# Nanobody recognition of a HicB family antitoxin

The target is a type II toxin-antitoxin system HicB family antitoxin from the Terrabacteria group.

Target sequence: MKDYHINVFWSDEDRCYIADIPDLKHCSARGETAESAVREVTVAKNLWIEAAREVGKPVPRPRYKPLIYQLGR

Starting nanobody, numbered sequentially along the chain: QVQLQESGGGLVQAGGSLRLSCTVSGRISEKPLMGWFRQAAGKGREFVAAMVWSYGMTYHTDSVKGRFTISKDSAKNTMYLQMNSLKPEDTAVYYCAHTVIRKDRSPEQKFTNWGQGTQVTVSS

In silico complex, binder last:
């Protein structure tokens, strides 16, 4: 089974780490550490998918690839 | 365990705007999914928009995307539906609804708590 890409970065504006899942619109979470941001976004991911099913919206497949993979190098 | 009350419905001309409110009384359980549905006369109930309260993730049916915005005010325990560029086709009774999302439940879980509804009428 493919899995979703997770971006993790420090946000100067929010003064915290942000974890974001590009394939799942608005699926993000905050953390004081990169690890905690990933844990929180994993909870958000599961909720995103279950909520989509409850309201009859399709769940996007994991398709996002970072630009560096797209360059073929 | 959760009580829902809609307000803000009314009569409005096409192209106009309304904001619906859903006041939530009682304790919002962990990881609630809140939603707006509508039912036009003689038709079935239709999904409009939803949000995962704790994380703010939102969903909109295609016909309202870009025109309707779901939001919340956590301090007031209130969910909103901002409806812009209203069309006669948006005429319906609008309901707010609630369910609890659990990791170990069937994905066919349905909304379990409903408000009484508020009428929105859009004249041409």
């Amino acid at each position: 089974m493919k899995d979703y890409h997770i971006n993790v970065f420090w946000s100067d504006e929010d003064r915290c780490y942000i974890a974001d899942i590009p394939d799942l619109k608005h699926c993000s979470a905050r953390g004081e550490t990169a690890e905690s941001a990933v844990r929180e976004v994993t909870v958000a991911k599961n909720l995103w998918i279950e909520a989509a099913r409850e309201v009859g919206k399709p769940v996007p497949r994991p398709r996002y690839k970072p630009l560096i993979y797209q360059l073929g190098r | 365990q959760v009580q829902l009350q809609e307000s803000g419905g009314g009569l409005v001309q096409a192209g106009g705007s309304l904001r619906l409110s859903c006041t939530v009384s009682g304790r919002i359980s962990e990881k609630p999914l809140m939603g707006w549905f509508r039912q036009a006369a003689g038709k079935g109930r239709e999904f409009v928009a939803a949000m995962v309260w704790s994380y703010g993730m939102t969903y909109h049916t295609d016909s309202v995307k870009g025109r309707f915005t779901i939001s919340k005010d956590s301090a007031k325990n209130t969910m909103y539906l901002q409806m812009n560029s209203l069309k006669p086709e948006d005429t319906a009774v609008y309901y707010c609804a609630h369910t609890v999302i659990r990791k170990d439940r069937s994905p066919e879980q349905k909304f379990t708590n409903w408000g009484q509804g508020t009428q929105v009428t859009v004249s041409s």

Every structure and binding outcome described here is a computational prediction, not a measurement.

## The CDR loops and the target's helical face

The first mutant combines M34L in CDR1 with I101L and E108G in CDR3. Binder I101 rests against target L47, E50 and A51, while M34 and E108 make no lasting contact. For this variant, the predicted binding affinity improves, and it becomes the parent sequence, the best design so far, on which the next mutant is built. L101 keeps the same partners, and L34 and G108 stay off the target. Leucine may fit the helical surface better, but the contacts do not reveal which mutation helps.

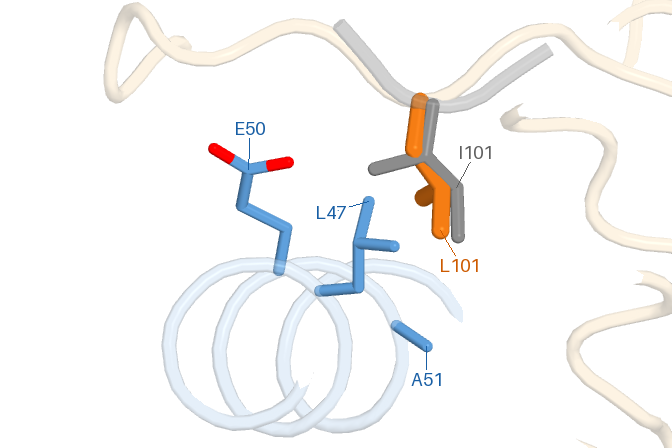
I101L beside target L47, E50 and A51, with the old side chain in gray, the new one in orange and target residues in blue. Here and below, any dashes link polar atoms that lie close in one sampled model; the description keeps to bonds found in a majority of the models.

Y59R replaces a CDR2 tyrosine that hydrogen-bonds to the backbone of target W48 and lies against W48, A51, A52, V55 and K57. As a variant of the parent sequence, Y59R is predicted to be a far weaker binder and is set aside. No reliable binding mode emerges. Arginine probably cannot replace the ring on this largely nonpolar patch, and it would bring a positive charge near target K57.

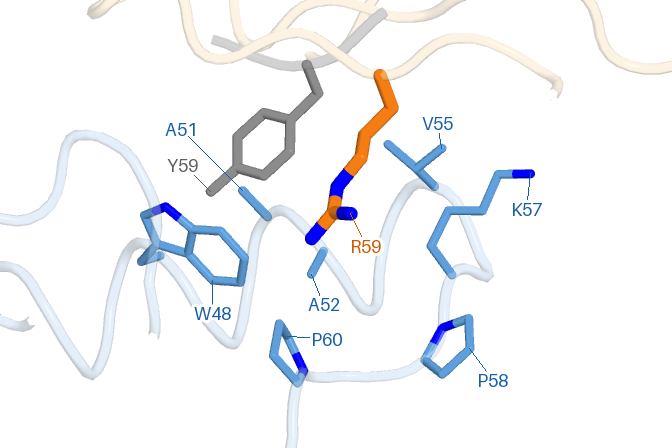
Y59R with target W48, A51, A52, V55 and K57.

The next mutant pairs A50W in CDR2 with K103H in CDR3, where the original residues only graze target V55 and E50, respectively. Against the parent sequence, these mutations are predicted to leave the nanobody a poorer binder, and neither is kept. The complex cannot be modelled with confidence. Tryptophan may be too large for the space around alanine, although losing a positive charge near target E50 could also contribute.

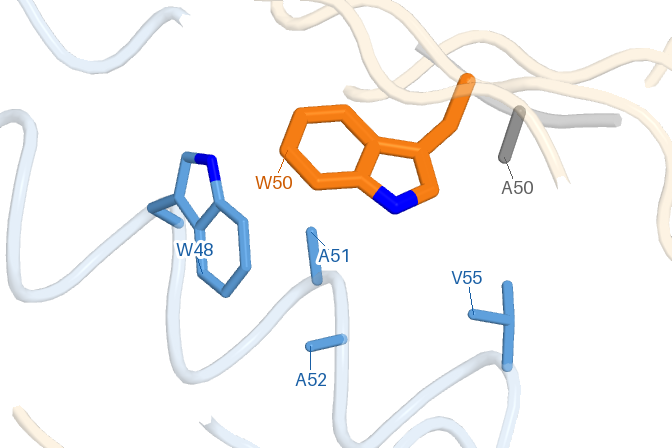
A50W with target W48, A51, A52 and V55.

K31R and M57I alter a CDR1 lysine that touches target L47 and a CDR2 methionine that reaches target C27, A44, L47 and W48. If both are engineered into the binder, the target is expected to find it a tighter partner, so both enter the parent sequence. R31 stays on L47 and adds a salt bridge to target E50, while I57 retains only W48. The new charge pair is a plausible source of the gain, but a more rigid side chain at position 57 might also help.

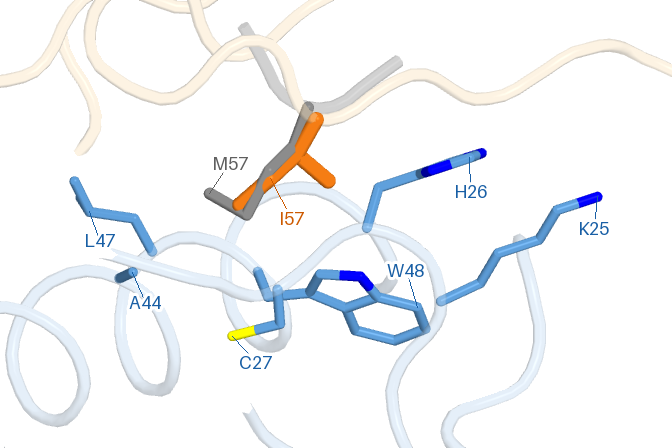
M57I with target C27, A44, L47 and W48.

## CDR2 and its neighbours at the interface

V52I enlarges a CDR2 valine that sits against target L47. Binding is predicted to hold at about the same level, and the parent sequence keeps valine. I52 reaches target A51 as well as L47, but the salt bridge between binder R31 and target E50 disappears. The two changes may offset each other, or neither may matter much.

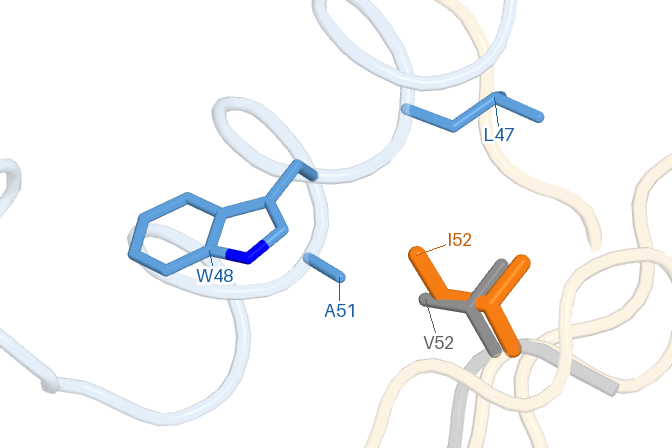
V52I with target L47, W48 and A51.

Y55F removes the hydroxyl from a CDR2 tyrosine that hydrogen-bonds to target E40 and covers target V43, A44 and L47. The mutation leaves the predicted interaction essentially unchanged and is not adopted. F55 loses the hydrogen bond but preserves the nonpolar contacts. This suggests that the ring supplies most of the residue's value, perhaps because water can satisfy E40 about as well as the hydroxyl does.

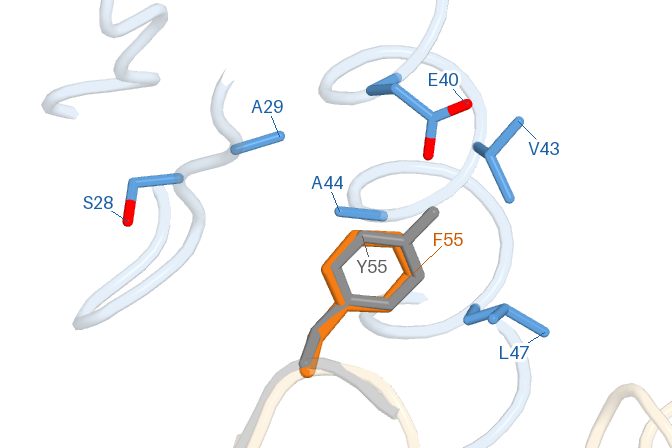
Y55F with target E40, V43, A44 and L47.

Y59M, L101Y and F111Y are introduced together. In the parent sequence, Y59 binds the patch around target W48, L101 meets target L47, E50 and A51, and F111 in CDR3 touches target V55. For this variant, the computed affinity declines steeply, and all three mutations are discarded. The binder has no dependable placement on the target. Loss of the Y59 ring and its hydrogen bond would be consistent with Y59R, but crowding at position 101 or an added hydroxyl at 111 could also be responsible.

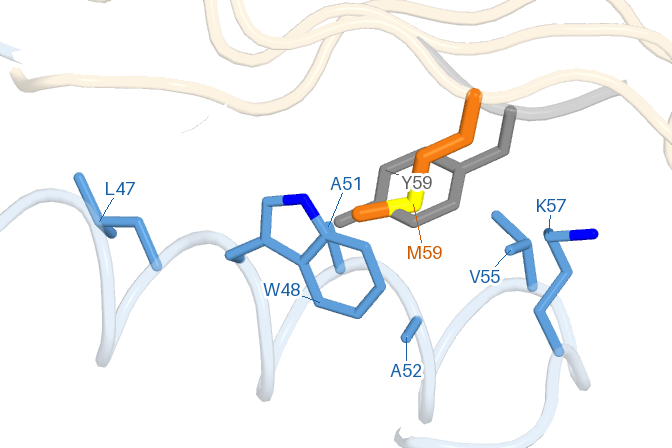
Y59M with target W48, A51, A52, V55 and K57.

S54K and S106T change a CDR2 serine that just brushes target L47 and a CDR3 serine with no persistent contact. This mutant is modelled as a stronger binder of the target and becomes the parent sequence. K54 forms a salt bridge with target E40, whereas T106 remains out of contact. A long, positive side chain reaching an acidic residue is the likelier explanation, though the mutations are not tested separately.

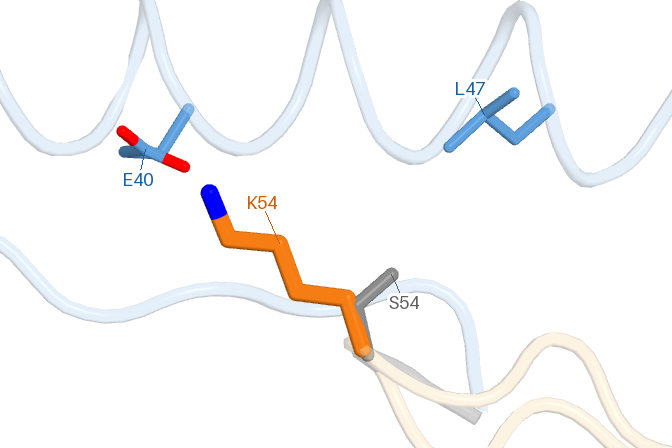
S54K with target E40 and L47.

The following mutant carries L33D and K54R. Binder L33, in CDR1, lies against target A51 and E54, and binder K54 pairs with target E40. Against the parent sequence, the pair is predicted to make a much poorer binder and is not retained. No trustworthy pose is obtained. Arginine conserves the charge at position 54, so suspicion falls more on aspartate, which would trade nonpolar packing for a negative charge beside target E54.

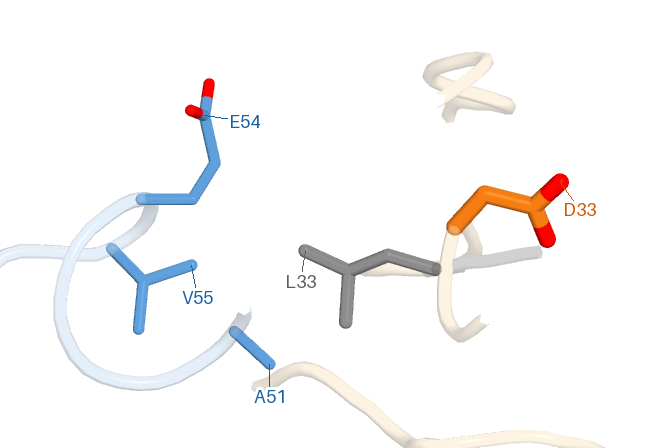
L33D, overlaid on the earlier design's pose, with target A51, E54 and V55.

Y55N is combined with L101I. Binder Y55 now contacts target A29, on a strand, in addition to V43, A44, L47 and E40, while L101 still meets target L47, E50 and A51. With these mutations in the binder, the target is expected to find it a far looser partner, and the parent sequence stands. The binding mode becomes uncertain. Since the starting design accommodates isoleucine at 101, the more probable cause is that small, polar asparagine cannot cover the surface beneath the ring.

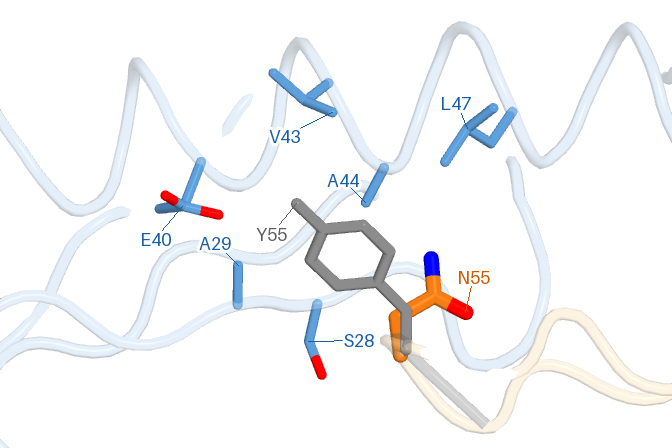
Y55N, overlaid on the earlier design's pose, with target A29, E40, V43, A44 and L47.

## Contacts along the target from E40 to E54

P107R replaces a CDR3 proline that touches target R53. In the prediction, binding holds roughly steady, and proline stays in the parent sequence. R107 makes no sustained contact with the target. The proline's contact therefore seems dispensable, and the arginine may avoid the like charge of R53 by facing solvent.

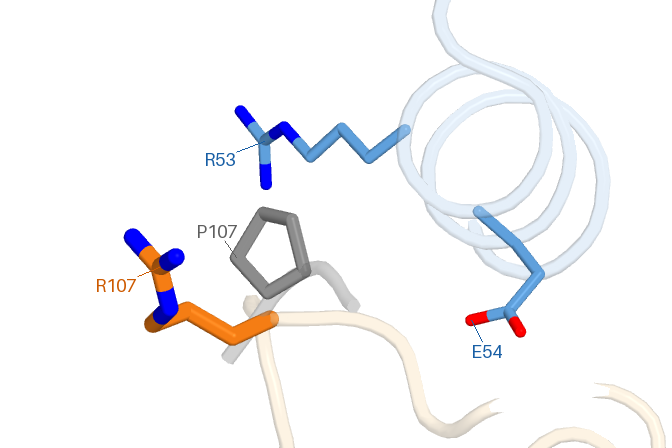
P107R with target R53 and E54.

V52L, K103Y and P107D alter binder residues that at this stage rest on target L47, E50 and R53, respectively. Together they weaken the predicted interaction and are not carried forward. L52 adds target A51, Y103 touches target N46 and makes a backbone hydrogen bond to E50, and D107 loses contact. Elsewhere, binder R102 gains a backbone hydrogen bond to E50 and F111 reaches target E54, but R31 loses its salt bridge and Y55 leaves target V43. The new contacts evidently do not compensate. Replacing a lysine and adding an aspartate may suit this acidic surface poorly, though no single mutation can be blamed.

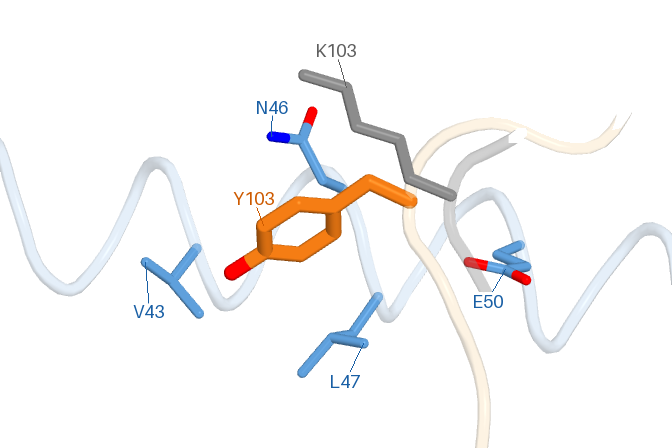
K103Y with target V43, N46, L47 and E50.

Y55S, on its own, shortens the side chain that spans target A29, V43, A44 and L47 and hydrogen-bonds to E40. For the Y55S variant, the predicted affinity falls sharply, so tyrosine is retained. The model no longer settles on a credible complex. Serine has a hydroxyl but no ring, the converse of phenylalanine. Read with Y55F and the mutant containing Y55N, this points to broad nonpolar coverage as the requirement here.

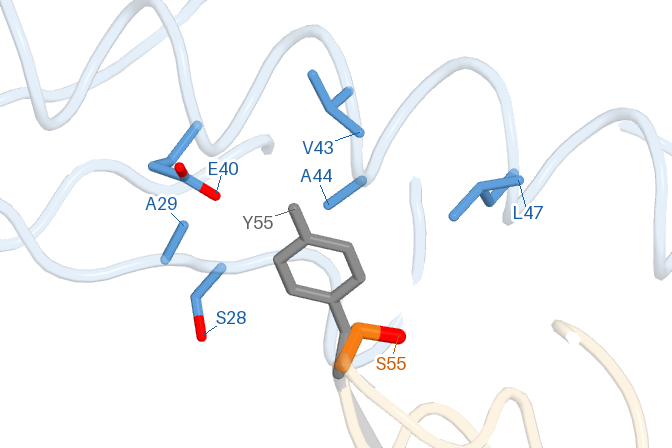
Y55S, overlaid on the earlier design's pose, with target A29, E40, V43, A44 and L47.

## CDR3 and CDR1 around target E50 and E54

T99I changes a CDR3 threonine that has no stable contact with the target. This variant is computed to be a stronger binder and takes over as the parent sequence. I99 packs against target E54, presumably along the nonpolar part of its side chain. Binder R105 also gains a salt bridge to E54, R102 a backbone hydrogen bond to target E50, and framework F47 a contact with target K57, while the R31 salt bridge is lost. The benefit may come from both direct packing and a reseating of CDR3.

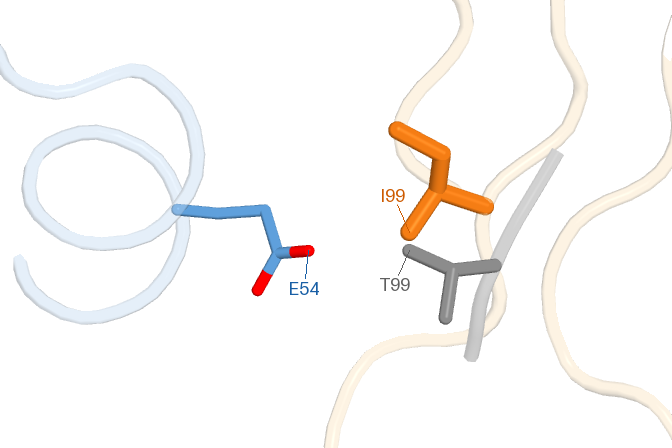
T99I with target E54.

P32S replaces a CDR1 proline that likewise makes no steady contact. Against the parent sequence, it is predicted to leave the nanobody a better binder, and it is kept. S32 does not engage the target either, but neighbouring R31 recovers its salt bridge to target E50, while the new F47 and R102 contacts lapse. The effect appears indirect: releasing the proline's backbone constraint may let CDR1 present R31 more favourably.

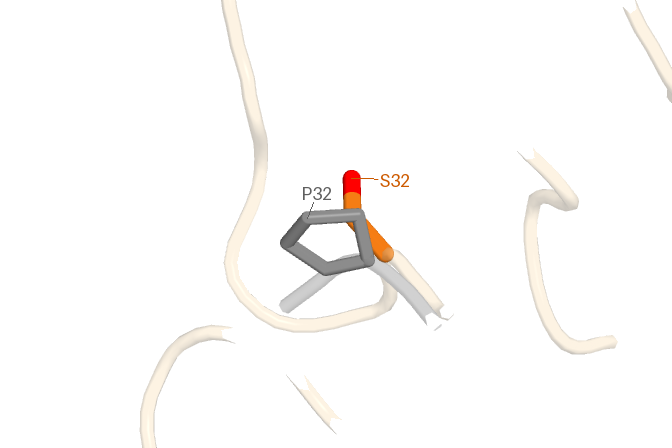
P32S, with no target residue close enough to be drawn.

R31K is paired with K110W. Binder R31 touches target L47 and pairs with E50, while K110, in CDR3, lies along target E54 and forms a salt bridge with it. If both mutations are made, the target is expected to find the binder a much looser partner, and neither is accepted. K31 keeps L47 but loses E50, and W110 scarcely reaches E54. Losing both salt bridges probably explains the decline. The R31 bridge is lost without a net penalty in V52I and T99I, which hints at a larger role for K110 without isolating it.

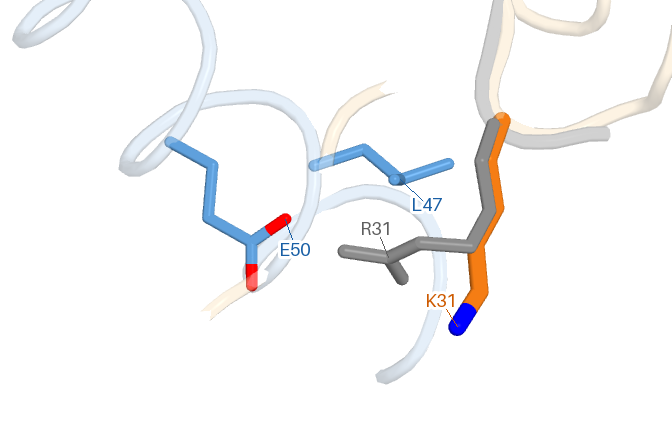
R31K with target L47 and E50.

## What the target asks of a binder

The best design carries K31R, P32S, M34L, S54K, M57I, T99I, I101L, S106T and E108G. It is predicted to bind far better than the starting nanobody, with a confidently modelled interface.

Its sequence is: QVQLQESGGGLVQAGGSLRLSCTVSGRISERSLLGWFRQAAGKGREFVAAMVWKYGITYHTDSVKGRFTISKDSAKNTMYLQMNSLKPEDTAVYYCAHIVLRKDRTPGQKFTNWGQGTQVTVSS

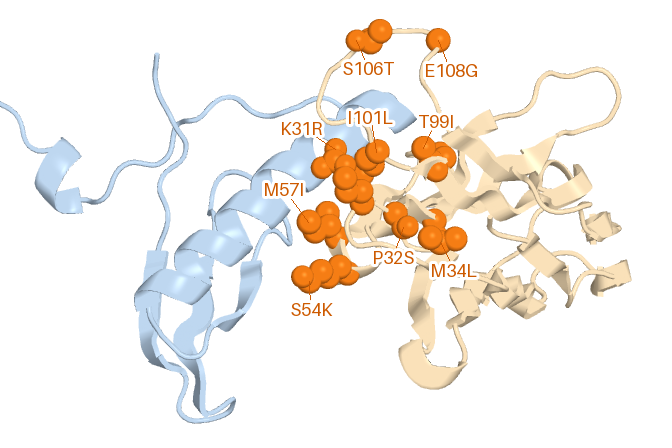
The final complex, with the target in pale blue, the binder in pale orange and side chains that differ from the start as orange spheres.

The predictions favor nonpolar coverage of the target's helical face from V43 to V55, anchored by aromatic residues in CDR2. Binder position 55 needs a ring, either tyrosine or phenylalanine, and position 59 is best left as tyrosine, which also hydrogen-bonds to the backbone of target W48. Aliphatic side chains at binder positions 33, 52, 57, 99 and 101 complete the packing. In the framework, F47 touches target V55, and H60 and D62 engage target K57, although none of these is tested by mutation.

Around this core, the predictions favor positive charges facing the target's glutamates: binder K54 to E40, R31 to E50 and K110 to E54. They also favor serine over proline at binder position 32, which does not itself touch the target. They argue against small polar residues at 55 and arginine at 59. Less certainly, because the evidence comes from combined mutations, a binder should avoid an acid at 33, a bulky residue at 50 and the loss of lysine at 103 or 110.